The binder, an antibody Fv, covers a mostly helical surface and the neighbouring loops and strands of a heavy metal-responsive transcriptional regulator from Thermaceae. This surface mixes many charged side chains with exposed nonpolar ones.

Target sequence: MLRIGELARVAGVSADTLRFYERRGLLAPAARSEGGYRLYDEAALTRLAFIQRAKALGFTLAEIAGVLGVMEGGQPPCAHVRALLEGKLADLERQMELLAEMRRDLSERLAWARAHPDPACDGRDSCVYLEPLP

Starting design: VH: QVQLVQSGAEVKKPGASVKVSCKASGYSVAGSLIEWVRQAPRQGLEWMGEILVPDGELRLNQKFKDRVTMTRDTSTSTVYMELSSLRSEDTAVYYCARYDDDEGLEYWGQGTLVTVSS VL: DIVMTQTPLSLSVTPGQPASISCRSSQSVTTSKGYSLLYWYLHKPGQPPQLLIYEASYRASGVPDRFSGSGSGTDFTLKISRVEAEDVGVYYCMQALGNTSTFGGGTKVEIK

Structure prediction before any mutation:
């Protein structure tokens, strides 16, 4: 059984992170000592490792709580996690397309700006480099 | 000794924004969970939200969700609460607070009076 | 939001006598693991609030043992076994289980 400070040290997070996770329903102590201190077992380490891996994949804390809820209901979470991963990948692919479009637009605008140095940019209105390209 | 020192009093007009700072001294804020609480004149305490400093995760009072932002700057050991679209009922003393990670103790800033008047 | 109702709204207590403050929540603030995210604070005039009790029954560091908390689910009590002059102020309960933490309306404690 570990106290909150020892669990935090072993898991590489702050004790306040553990308190925040408890308030969000992501983590719970296994017991309390006679003095009222939180005591954690190895299940807490496994839970923290799961949370850290899921965050690294871009899962929100709400999504992680949902997965943990399925698991606590005695159900394997594999289909739920697969659906979340598919959604994250689709979102990432969509973001990459938007970034690629922005990169193309910036490249074209920069090429035009280089071909038309020192236009009538007076700082009072919009800059001609930001206007629609002819 | 651990202290939270808040920025000074502010007078604002309706519709403006205010940004209150909360600077930790005597410890690093980098691992902290920082809460924000306010008290309007002759009223009770009202919880505004909290920020988990290591990764910036927030838990916000739904009443303020669209108007409040909480940020941190670990290099200066400072957290910020910004409240936008101010109304006269936002006149209050605003506190930041932190729990001690070993003892359940809580450290409070001295409070920042924000007055919203036309 | 979880509504926290405190009673009484005020207390006038002879020094050395006990005091008891009730806090009732509109829904349970006890987690599925059986512990309560319920806190008691004292707000003295001219000072920031001070944490007294965390998780319903645990005293914060430096809080005298004349303060005790009890309860679970929706009903919680703060007791002061012998009220002293420095205990004057407004007492608040707060819950942290909901999406929004909420305070009770406060109980003012005075010495008569």
């Amino acid at each position: 059984m570990l106290r909150i400070g020892e669990l935090a040290r072993v898991a590489g997070v702050s004790a306040d992170t553990l308190r925040f996770y408890e308030r969000r329903g992501l983590l719970a102590p296994a017991a309390r000592s006679e003095g009222g201190y939180r005591l954690y077992d190895e299940a807490a380490l496994t839970r923290l490792a799961f949370i850290q891996r899921a965050k690294a994949l871009g899962f929100t804390l709400a999504e992680i709580a949902g997965v943990l809820g399925v698991m606590e209901g005695g159900q394997p979470p594999c289909a739920h996690v697969r659906a979340l991963l598919e959604g994250k990948l689709a979102d990432l692919e969509r973001q990459m397309e938007l970034l690629a479009e922005m990169r193309r637009d910036l490249s074209e605008r920069l090429a035009w700006a280089r071909a038309h140095p020192d236009p009538a940019c007076d700082g009072r209105d919009s800059c001609v480099y930001l206007e629609p390209l002819p | 000794q651990v202290q939270l020192v808040q920025s000074g009093a502010e007078v604002k007009k309706p519709g403006a924004s205010v940004k209150v700072s909360c600077k930790a001294s005597g410890y690093s804020v980098a691992g902290s969970l920082i809460e924000w609480v306010r008290q309007a004149p002759r009223q009770g305490l009202e919880w505004m939200g909290e920020i988990l400093v290591p990764d910036g995760e927030l838990r916000l009072n739904q009443k303020f969700k669209d108007r409040v932002t909480m940020t941190r700057d670990t290099s200066t050991s400072t957290v910020y609460m910004e409240l936008s679209s101010l109304r006269s009922e936002d006149t209050a003393v605003y506190y930041c607070a932190r729990y001690d990670d070993d003892e359940g103790l809580e450290y409070w800033g001295q409070g920042t009076l924000v007055t919203v008047s036309s | 939001d979880i509504v926290m109702t405190q009673t009484p709204l005020s207390l006038s207590v002879t020094p050395g006598q006990p005091a008891s403050i009730s806090c009732r929540s509109s829904q349970s603030v006890t987690t599925s693991k059986g512990y309560s995210l319920l806190y008691w604070y004292l707000h003295k005039p001219g000072q920031p609030p001070q944490l007294l009790i965390y998780e319903a029954s645990y005293r914060a560091s430096g809080v005298p043992d004349r303060f005790s908390g009890s309860g679970s689910g929706t009903d919680f009590t703060l007791k002061i076994s012998r009220v002293e002059a420095e205990d004057v102020g407004v007492y608040y309960c707060m819950q942290a289980l909901g999406n929004t933490s909420t305070f009770g309306g406060g109980t003012k404690v005075e010495i008569k």

All structures and binding effects here are computed rather than measured, so they may not hold in an experiment. Binder residues are labelled heavy or light, and numbering runs sequentially along each chain. Each variant is built on and compared with the running best, initially the starting design.

## Variant 1: heavy 52

What does heavy L52D do to the starting design?

Result: It is disfavored by the calculation and is not kept. Heavy Leu52, in CDR-H2, rests against target Thr17 and Phe20. The aspartate variant has no reliably modelled pose, so its contacts are unknown. A likely cost is trading a nonpolar contact with the phenyl ring for a charge that prefers water.

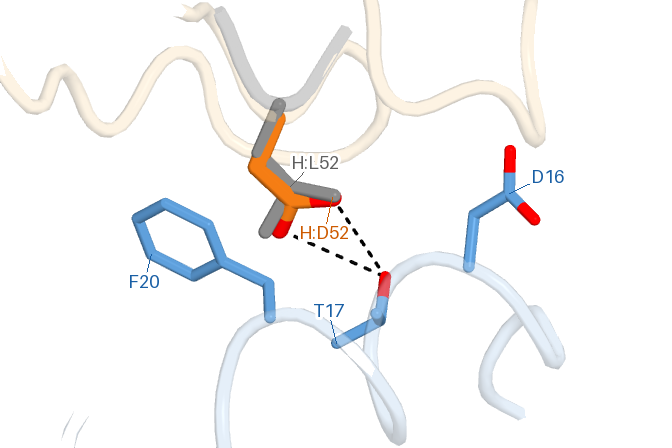
Heavy L52D is shown with target Asp16, Thr17 and Phe20, with the old side chain gray, the new one orange and target residues blue. In every panel, a dashed line is a polar contact in that particular model; the text goes by what most predictions agree on, which may be fewer bonds.

## Variant 2: heavy 32 and light 35

How does heavy S32G + light Y35H compare?

Result: The prediction is essentially unchanged, and the starting design stays. Heavy residue 32 only grazes target Asp16 in either form. Light Tyr35, in CDR-L1, hydrogen-bonds to target Glu22 and contacts Glu22, Ala28 and Pro29. Histidine instead bonds to the target's Pro29 backbone and touches Pro29 and Ala31, possibly an even exchange.

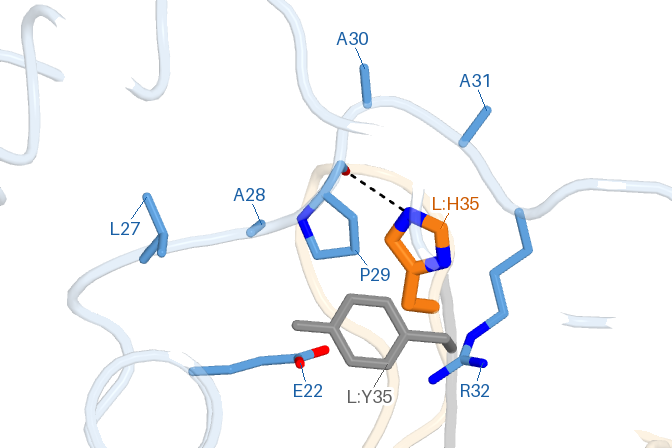
Light Y35H is shown with target Glu22 and the stretch from Leu27 to Arg32.

## Variant 3: heavy 99 and 104

What follows from heavy Y99F + G104L in CDR-H3?

Result: A predicted gain makes this the running best. Heavy residue 99 gives up its hydrogen bond and packing with target Arg23 and, as phenylalanine, lies against target Arg19. Heavy Leu104 reaches target Tyr37, where glycine has no lasting contact. Heavy Asp101 also meets target Ile4, though it nears the like-charged target Asp16. Added nonpolar contact may explain the gain, but neither mutation is tested alone.

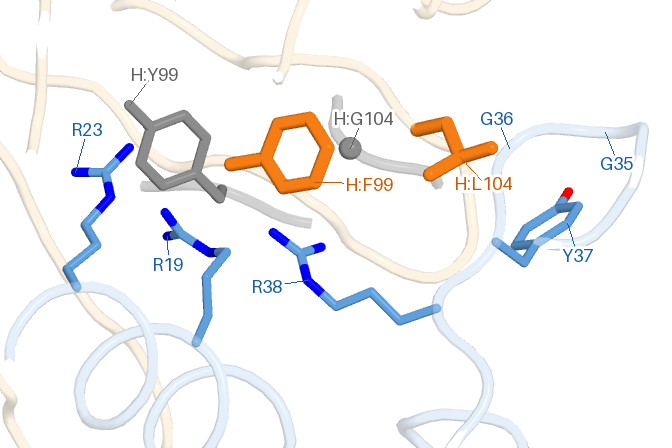
Heavy Y99F + G104L is shown with target Arg19, Arg23, Tyr37 and Arg38.

## Variant 4: light 31 and 35

How does CDR-L1 respond to light T31D + Y35N?

Result: The calculation favors the pair, and both are carried forward. Light Asn35 drops the tyrosine's contacts with target Glu22 and Ala28, but still touches target Pro29 and now hydrogen-bonds to its backbone. Light Asp31 brings a negative charge near target Glu22, where threonine makes no steady contact. Elsewhere, heavy Arg59 gains packing against target Arg23. A small amide suits exposed loop backbone, but these mixed changes do not clearly explain the gain.

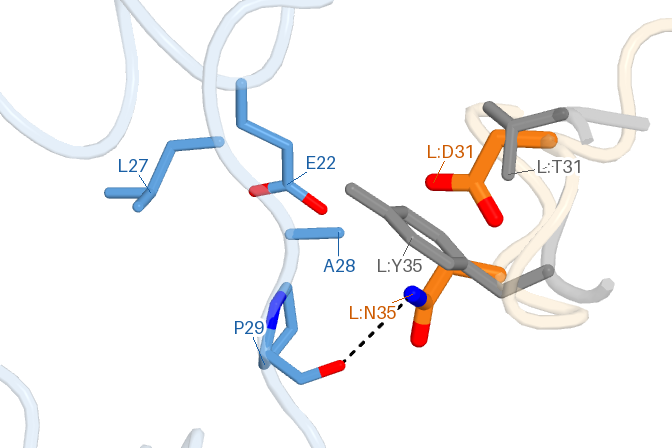
Light T31D + Y35N is shown with target Glu22, Leu27, Ala28 and Pro29.

## Variant 5: heavy 57 and 98

What is the effect of heavy E57M + R98H?

Result: This is a predicted loss, so the running best stands. Heavy Met57 touches target Phe20 and Leu61 just as glutamate does. Heavy Arg98 forms a salt bridge with target Asp16, which becomes a hydrogen bond with the shorter, mostly neutral histidine. Losing that charge pair is the more visible cost, although both mutations may contribute.

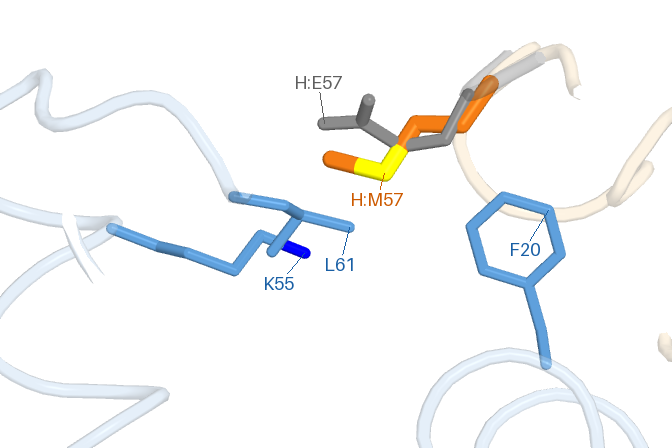
Heavy E57M is shown with target Phe20, Lys55 and Leu61.

## Variant 6: heavy 31 and 99

Where does heavy G31E + F99Y rank?

Result: It is disfavored and set aside. Heavy Glu31 keeps the glycine's backbone hydrogen bond to target Ser14 and adds packing there. Heavy residue 99, a tyrosine again, still lies against target Arg19 but loses a backbone hydrogen bond to it. That bond or the glycine's conformational freedom may matter, and this pair cannot separate them.

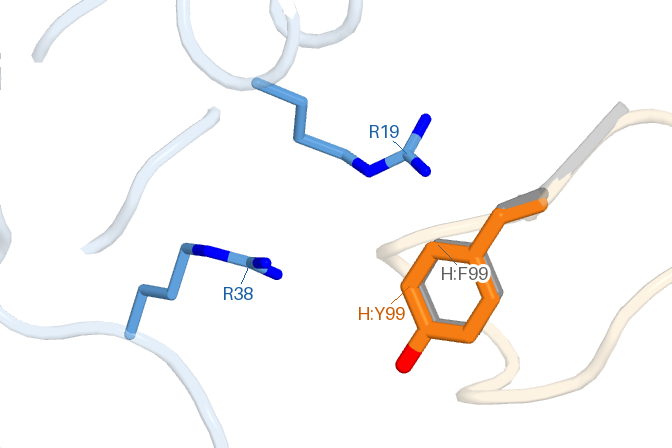
Heavy F99Y is shown with target Arg19 and Arg38.

## Variant 7: heavy 52 and 55

What happens with heavy L52G + D55Y?

Result: The predicted loss is large, and neither mutation is kept. In the running best, heavy Leu52 covers target Thr17 and Phe20, while heavy Asp55 forms a salt bridge with target Lys55. The variant cannot be placed on the target with confidence. Removing a nonpolar side chain and a charge partner together plausibly costs CDR-H2 two supports.

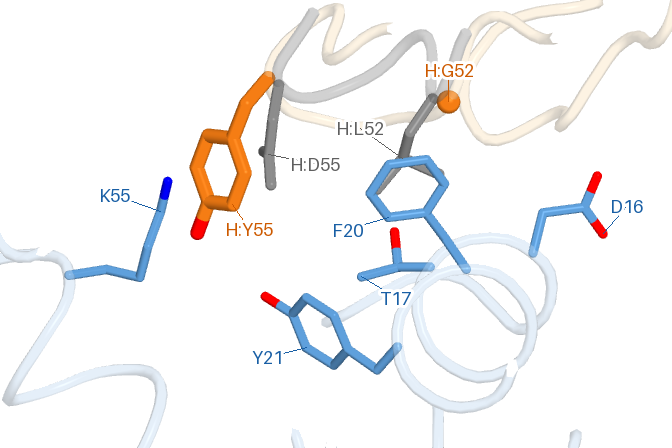
Heavy L52G + D55Y is shown with target Thr17, Phe20, Tyr21 and Lys55.

## Variant 8: heavy 57 and 102

How does heavy E57T + D102I fare?

Result: The calculation disfavors it, leaving the running best in place. Heavy Glu57 spans target Phe20 and Leu61, whereas the shorter threonine reaches only Phe20. Heavy residue 102 merely brushes target Tyr37 before and after, so isoleucine may add a nonpolar group with little to bury it against.

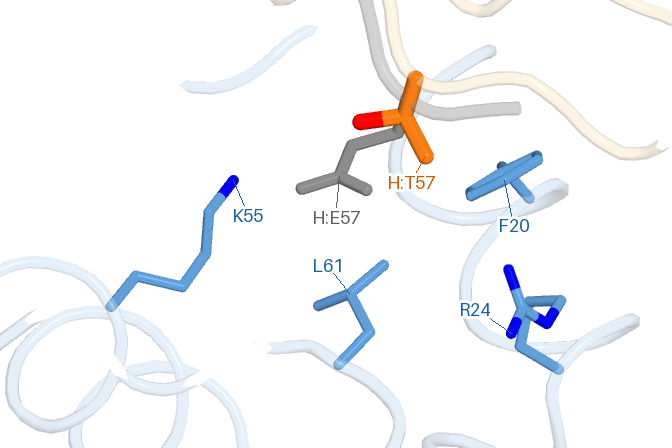
Heavy E57T is shown with target Phe20, Arg24, Lys55 and Leu61.

## Variant 9: heavy 52 and light 37

What comes of heavy L52N + light L37R?

Result: It is strongly disfavored and is dropped. Heavy Asn52 retains contact with target Thr17 and Phe20 and adds a hydrogen bond to Thr17. Light Leu37 lies against target Glu22 and Arg23, while arginine forms a salt bridge with Glu22 and leaves Arg23. Heavy Phe99 also loses its backbone bond to target Arg19. The new polar contacts may not repay the cost of shedding water where leucines fit.

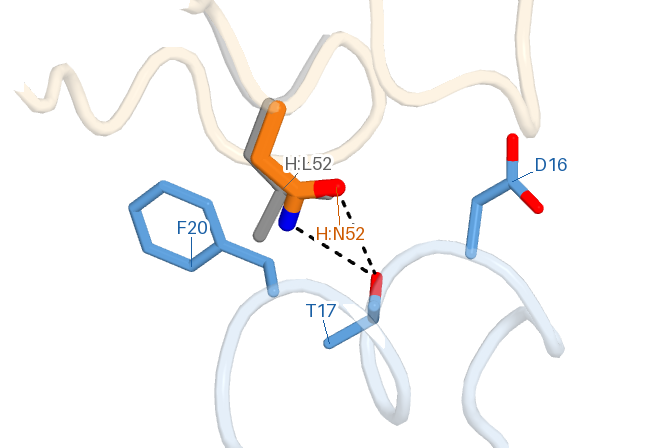
Heavy L52N is shown with target Asp16, Thr17 and Phe20.

## Variant 10: heavy 50

What does heavy E50Y do on its own?

Result: It brings a large predicted loss and is not kept. Heavy Glu50 touches target Phe20 and forms a salt bridge with target Arg23. No dependable pose emerges for tyrosine. It cannot supply the negative charge, and its ring may also crowd the site.

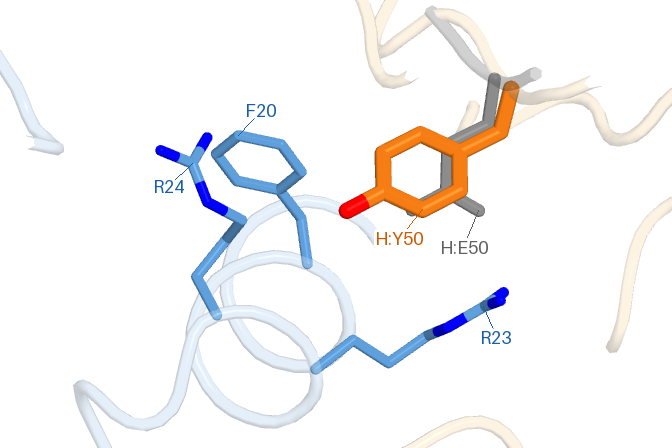
Heavy E50Y is shown with target Phe20, Arg23 and Arg24.

## Variant 11: heavy 32 and light 58

How does the calculation treat heavy S32Y + light Y58E?

Result: It comes out about level, and the running best stays. Even as tyrosine, heavy residue 32 hardly reaches target Asp16. Light Tyr58, in CDR-L2, contacts target Arg32 and Gly36, and glutamate keeps only the Arg32 contact, without a salt bridge. Both positions appear tolerant, unless their effects cancel.

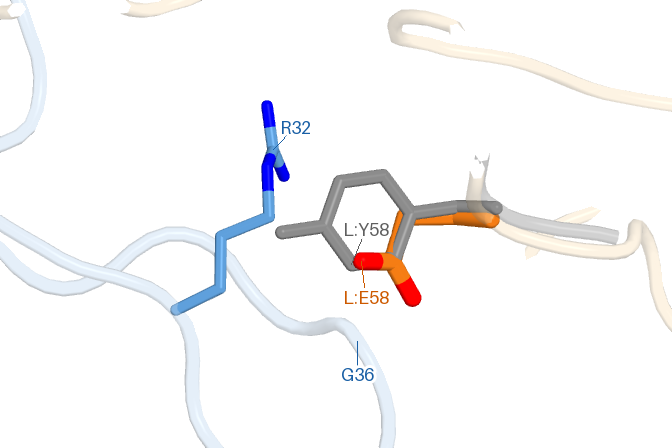
Light Y58E is shown with target Arg32 and Gly36.

## Variant 12: light 32

What changes with light S32Y?

Result: The calculation favors it, and it joins the running best. Light Ser32 has no persistent contact, but tyrosine lies against target Leu27, Ala28, Arg47 and Glu72, hydrogen-bonding to Arg47 and the Ala28 backbone. Neighbouring light Lys33 gains a salt bridge with target Asp41. A broad ring with a polar tip seems well suited to this mixed patch beyond serine's reach.

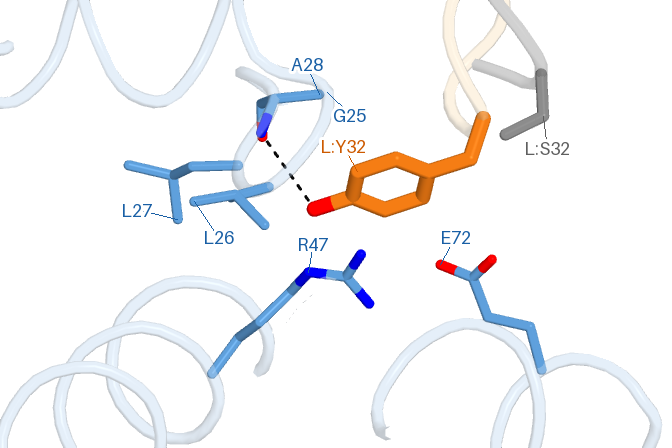
Light S32Y is shown with target Leu27, Ala28, Arg47 and Glu72.

## Variant 13: heavy 101 and light 32

Where does heavy D101Y + light Y32S land?

Result: A large predicted loss leaves the running best unchanged. Heavy Asp101 forms salt bridges with target Arg19 and Arg38. Tyrosine loses both, despite broader packing and a hydrogen bond to Arg19. Returning light residue 32 to serine removes its contacts, and the bridge from light Lys33 to target Asp41 disappears. The reversal undoes a predicted gain, and the lost charge probably adds to the cost.

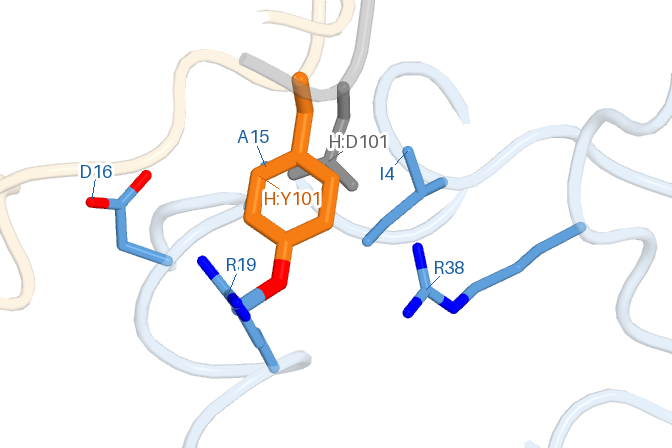
Heavy D101Y is shown with target Ile4, Ala15, Asp16, Arg19 and Arg38.

## Variant 14: heavy 52 and light 37

What is predicted for heavy L52S + light L37Q?

Result: The calculation strongly disfavors the pair, which is dropped. Heavy Ser52 touches target Phe20 but no longer Thr17. Light Gln37 exchanges the leucine's packing against target Glu22 and Arg23 for a hydrogen bond to Glu22. As in variant 9, polar groups seem poor substitutes for these leucines, though each one's share is unknown.

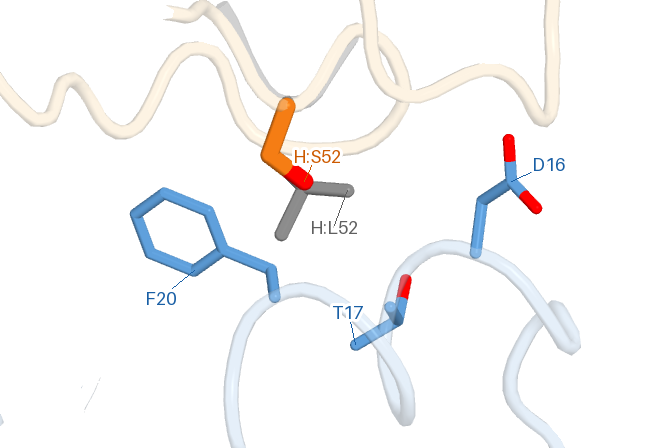
Heavy L52S is shown with target Asp16, Thr17 and Phe20.

## Variant 15: heavy 35 and 99

How does heavy E35Y + F99D turn out?

Result: It is a predicted loss and is not carried forward. Heavy Glu35 forms a salt bridge with target Arg23, which tyrosine only skims. Heavy Asp99 keeps the phenylalanine's contact with target Arg19 and adds a salt bridge and a backbone hydrogen bond. Light Leu37 also loses contact with target Arg23. The extra bonds to one arginine apparently do not offset the losses around the other.

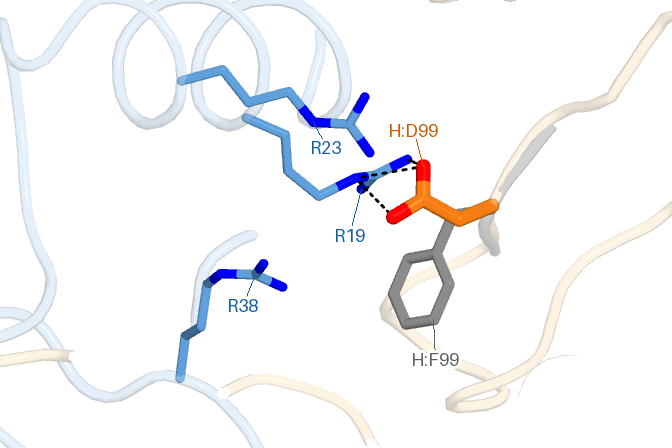
Heavy F99D is shown with target Arg19, Arg23 and Arg38.

## Variant 16: heavy 59 and light 97

What does heavy R59L + light L97N bring?

Result: This variant is disfavored, so the running best holds. Heavy Leu59 preserves the arginine's contacts with target Phe20, Arg23 and Arg24 while removing a like charge near Arg23. Light Asn97 loses the leucine's faint contacts with target Glu22, Arg23 and Gly25. Light Gly98 loses its backbone bond to target Arg23, although light Asn99 and Ser101 gain hydrogen bonds. CDR-L3 may shift unfavorably, but the contacts do not settle the cause.

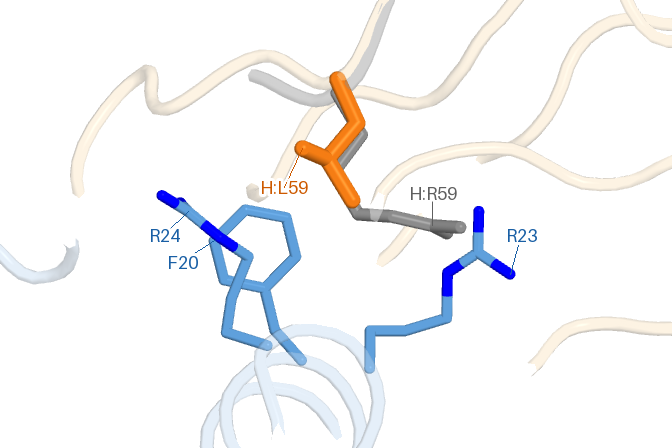
Heavy R59L is shown with target Phe20, Arg23 and Arg24.

## Variant 17: heavy 52 and 104

How does heavy L52H + L104Y compare?

Result: The outcome is a predicted loss, and neither mutation stays. Heavy His52 keeps contact with target Thr17 and Phe20 and hydrogen-bonds to Thr17, while heavy Tyr104 still meets target Tyr37. However, heavy Glu50 loses its packing against target Phe20, and the hydrogen bonds from heavy Asp102 to target Tyr37 and from light Tyr54 to target Gly36 vanish. The rings may displace their neighbours.

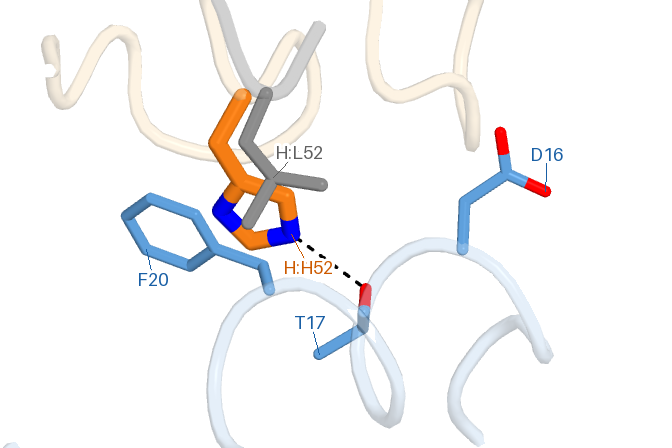
Heavy L52H is shown with target Asp16, Thr17 and Phe20.

## The overall best

Variant 12 is the overall best, carrying heavy Y99F + G104L and light T31D + S32Y + Y35N. It is a large predicted gain over the start, with a confidently modelled interface.

Final design: VH: QVQLVQSGAEVKKPGASVKVSCKASGYSVAGSLIEWVRQAPRQGLEWMGEILVPDGELRLNQKFKDRVTMTRDTSTSTVYMELSSLRSEDTAVYYCARFDDDELLEYWGQGTLVTVSS VL: DIVMTQTPLSLSVTPGQPASISCRSSQSVTDYKGNSLLYWYLHKPGQPPQLLIYEASYRASGVPDRFSGSGSGTDFTLKISRVEAEDVGVYYCMQALGNTSTFGGGTKVEIK

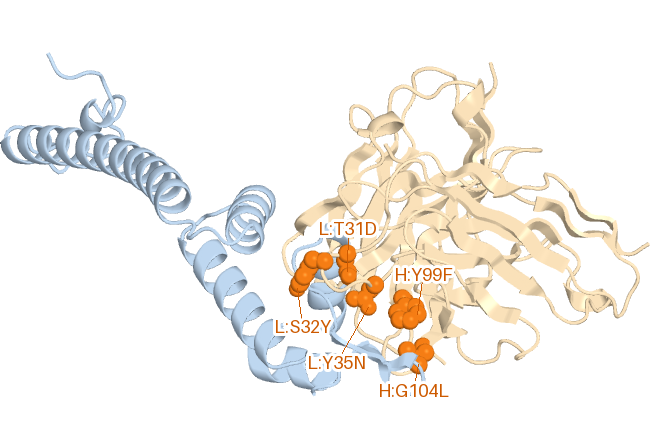
The whole final complex is shown with the target pale blue, the binder pale orange and side chains that differ from the start as orange spheres.

## What this target wants

The predictions favor acidic side chains facing the target's basic ones: heavy Glu35 and Glu50 at target Arg23, heavy Asp101 at target Arg19 and Arg38, and heavy Asp55 at target Lys55. Heavy Arg98 supplies the opposite pairing with target Asp16. Of these, only heavy Glu50 is tested alone.

They also favor leucine at heavy 52, against target Thr17 and Phe20, and tyrosine at light 32, reaching target Ala28 and Arg47. Evidence from paired mutations supports nonpolar heavy Phe99, heavy Leu104 and light Leu37, along with light Asp31 and Asn35 together.

The calculation argues against removing the charge partners above or replacing the contacting leucines with polar, tiny or bulkier residues. On this surface, a new hydrogen bond or salt bridge often fails to give a predicted gain when existing contacts are lost along the way.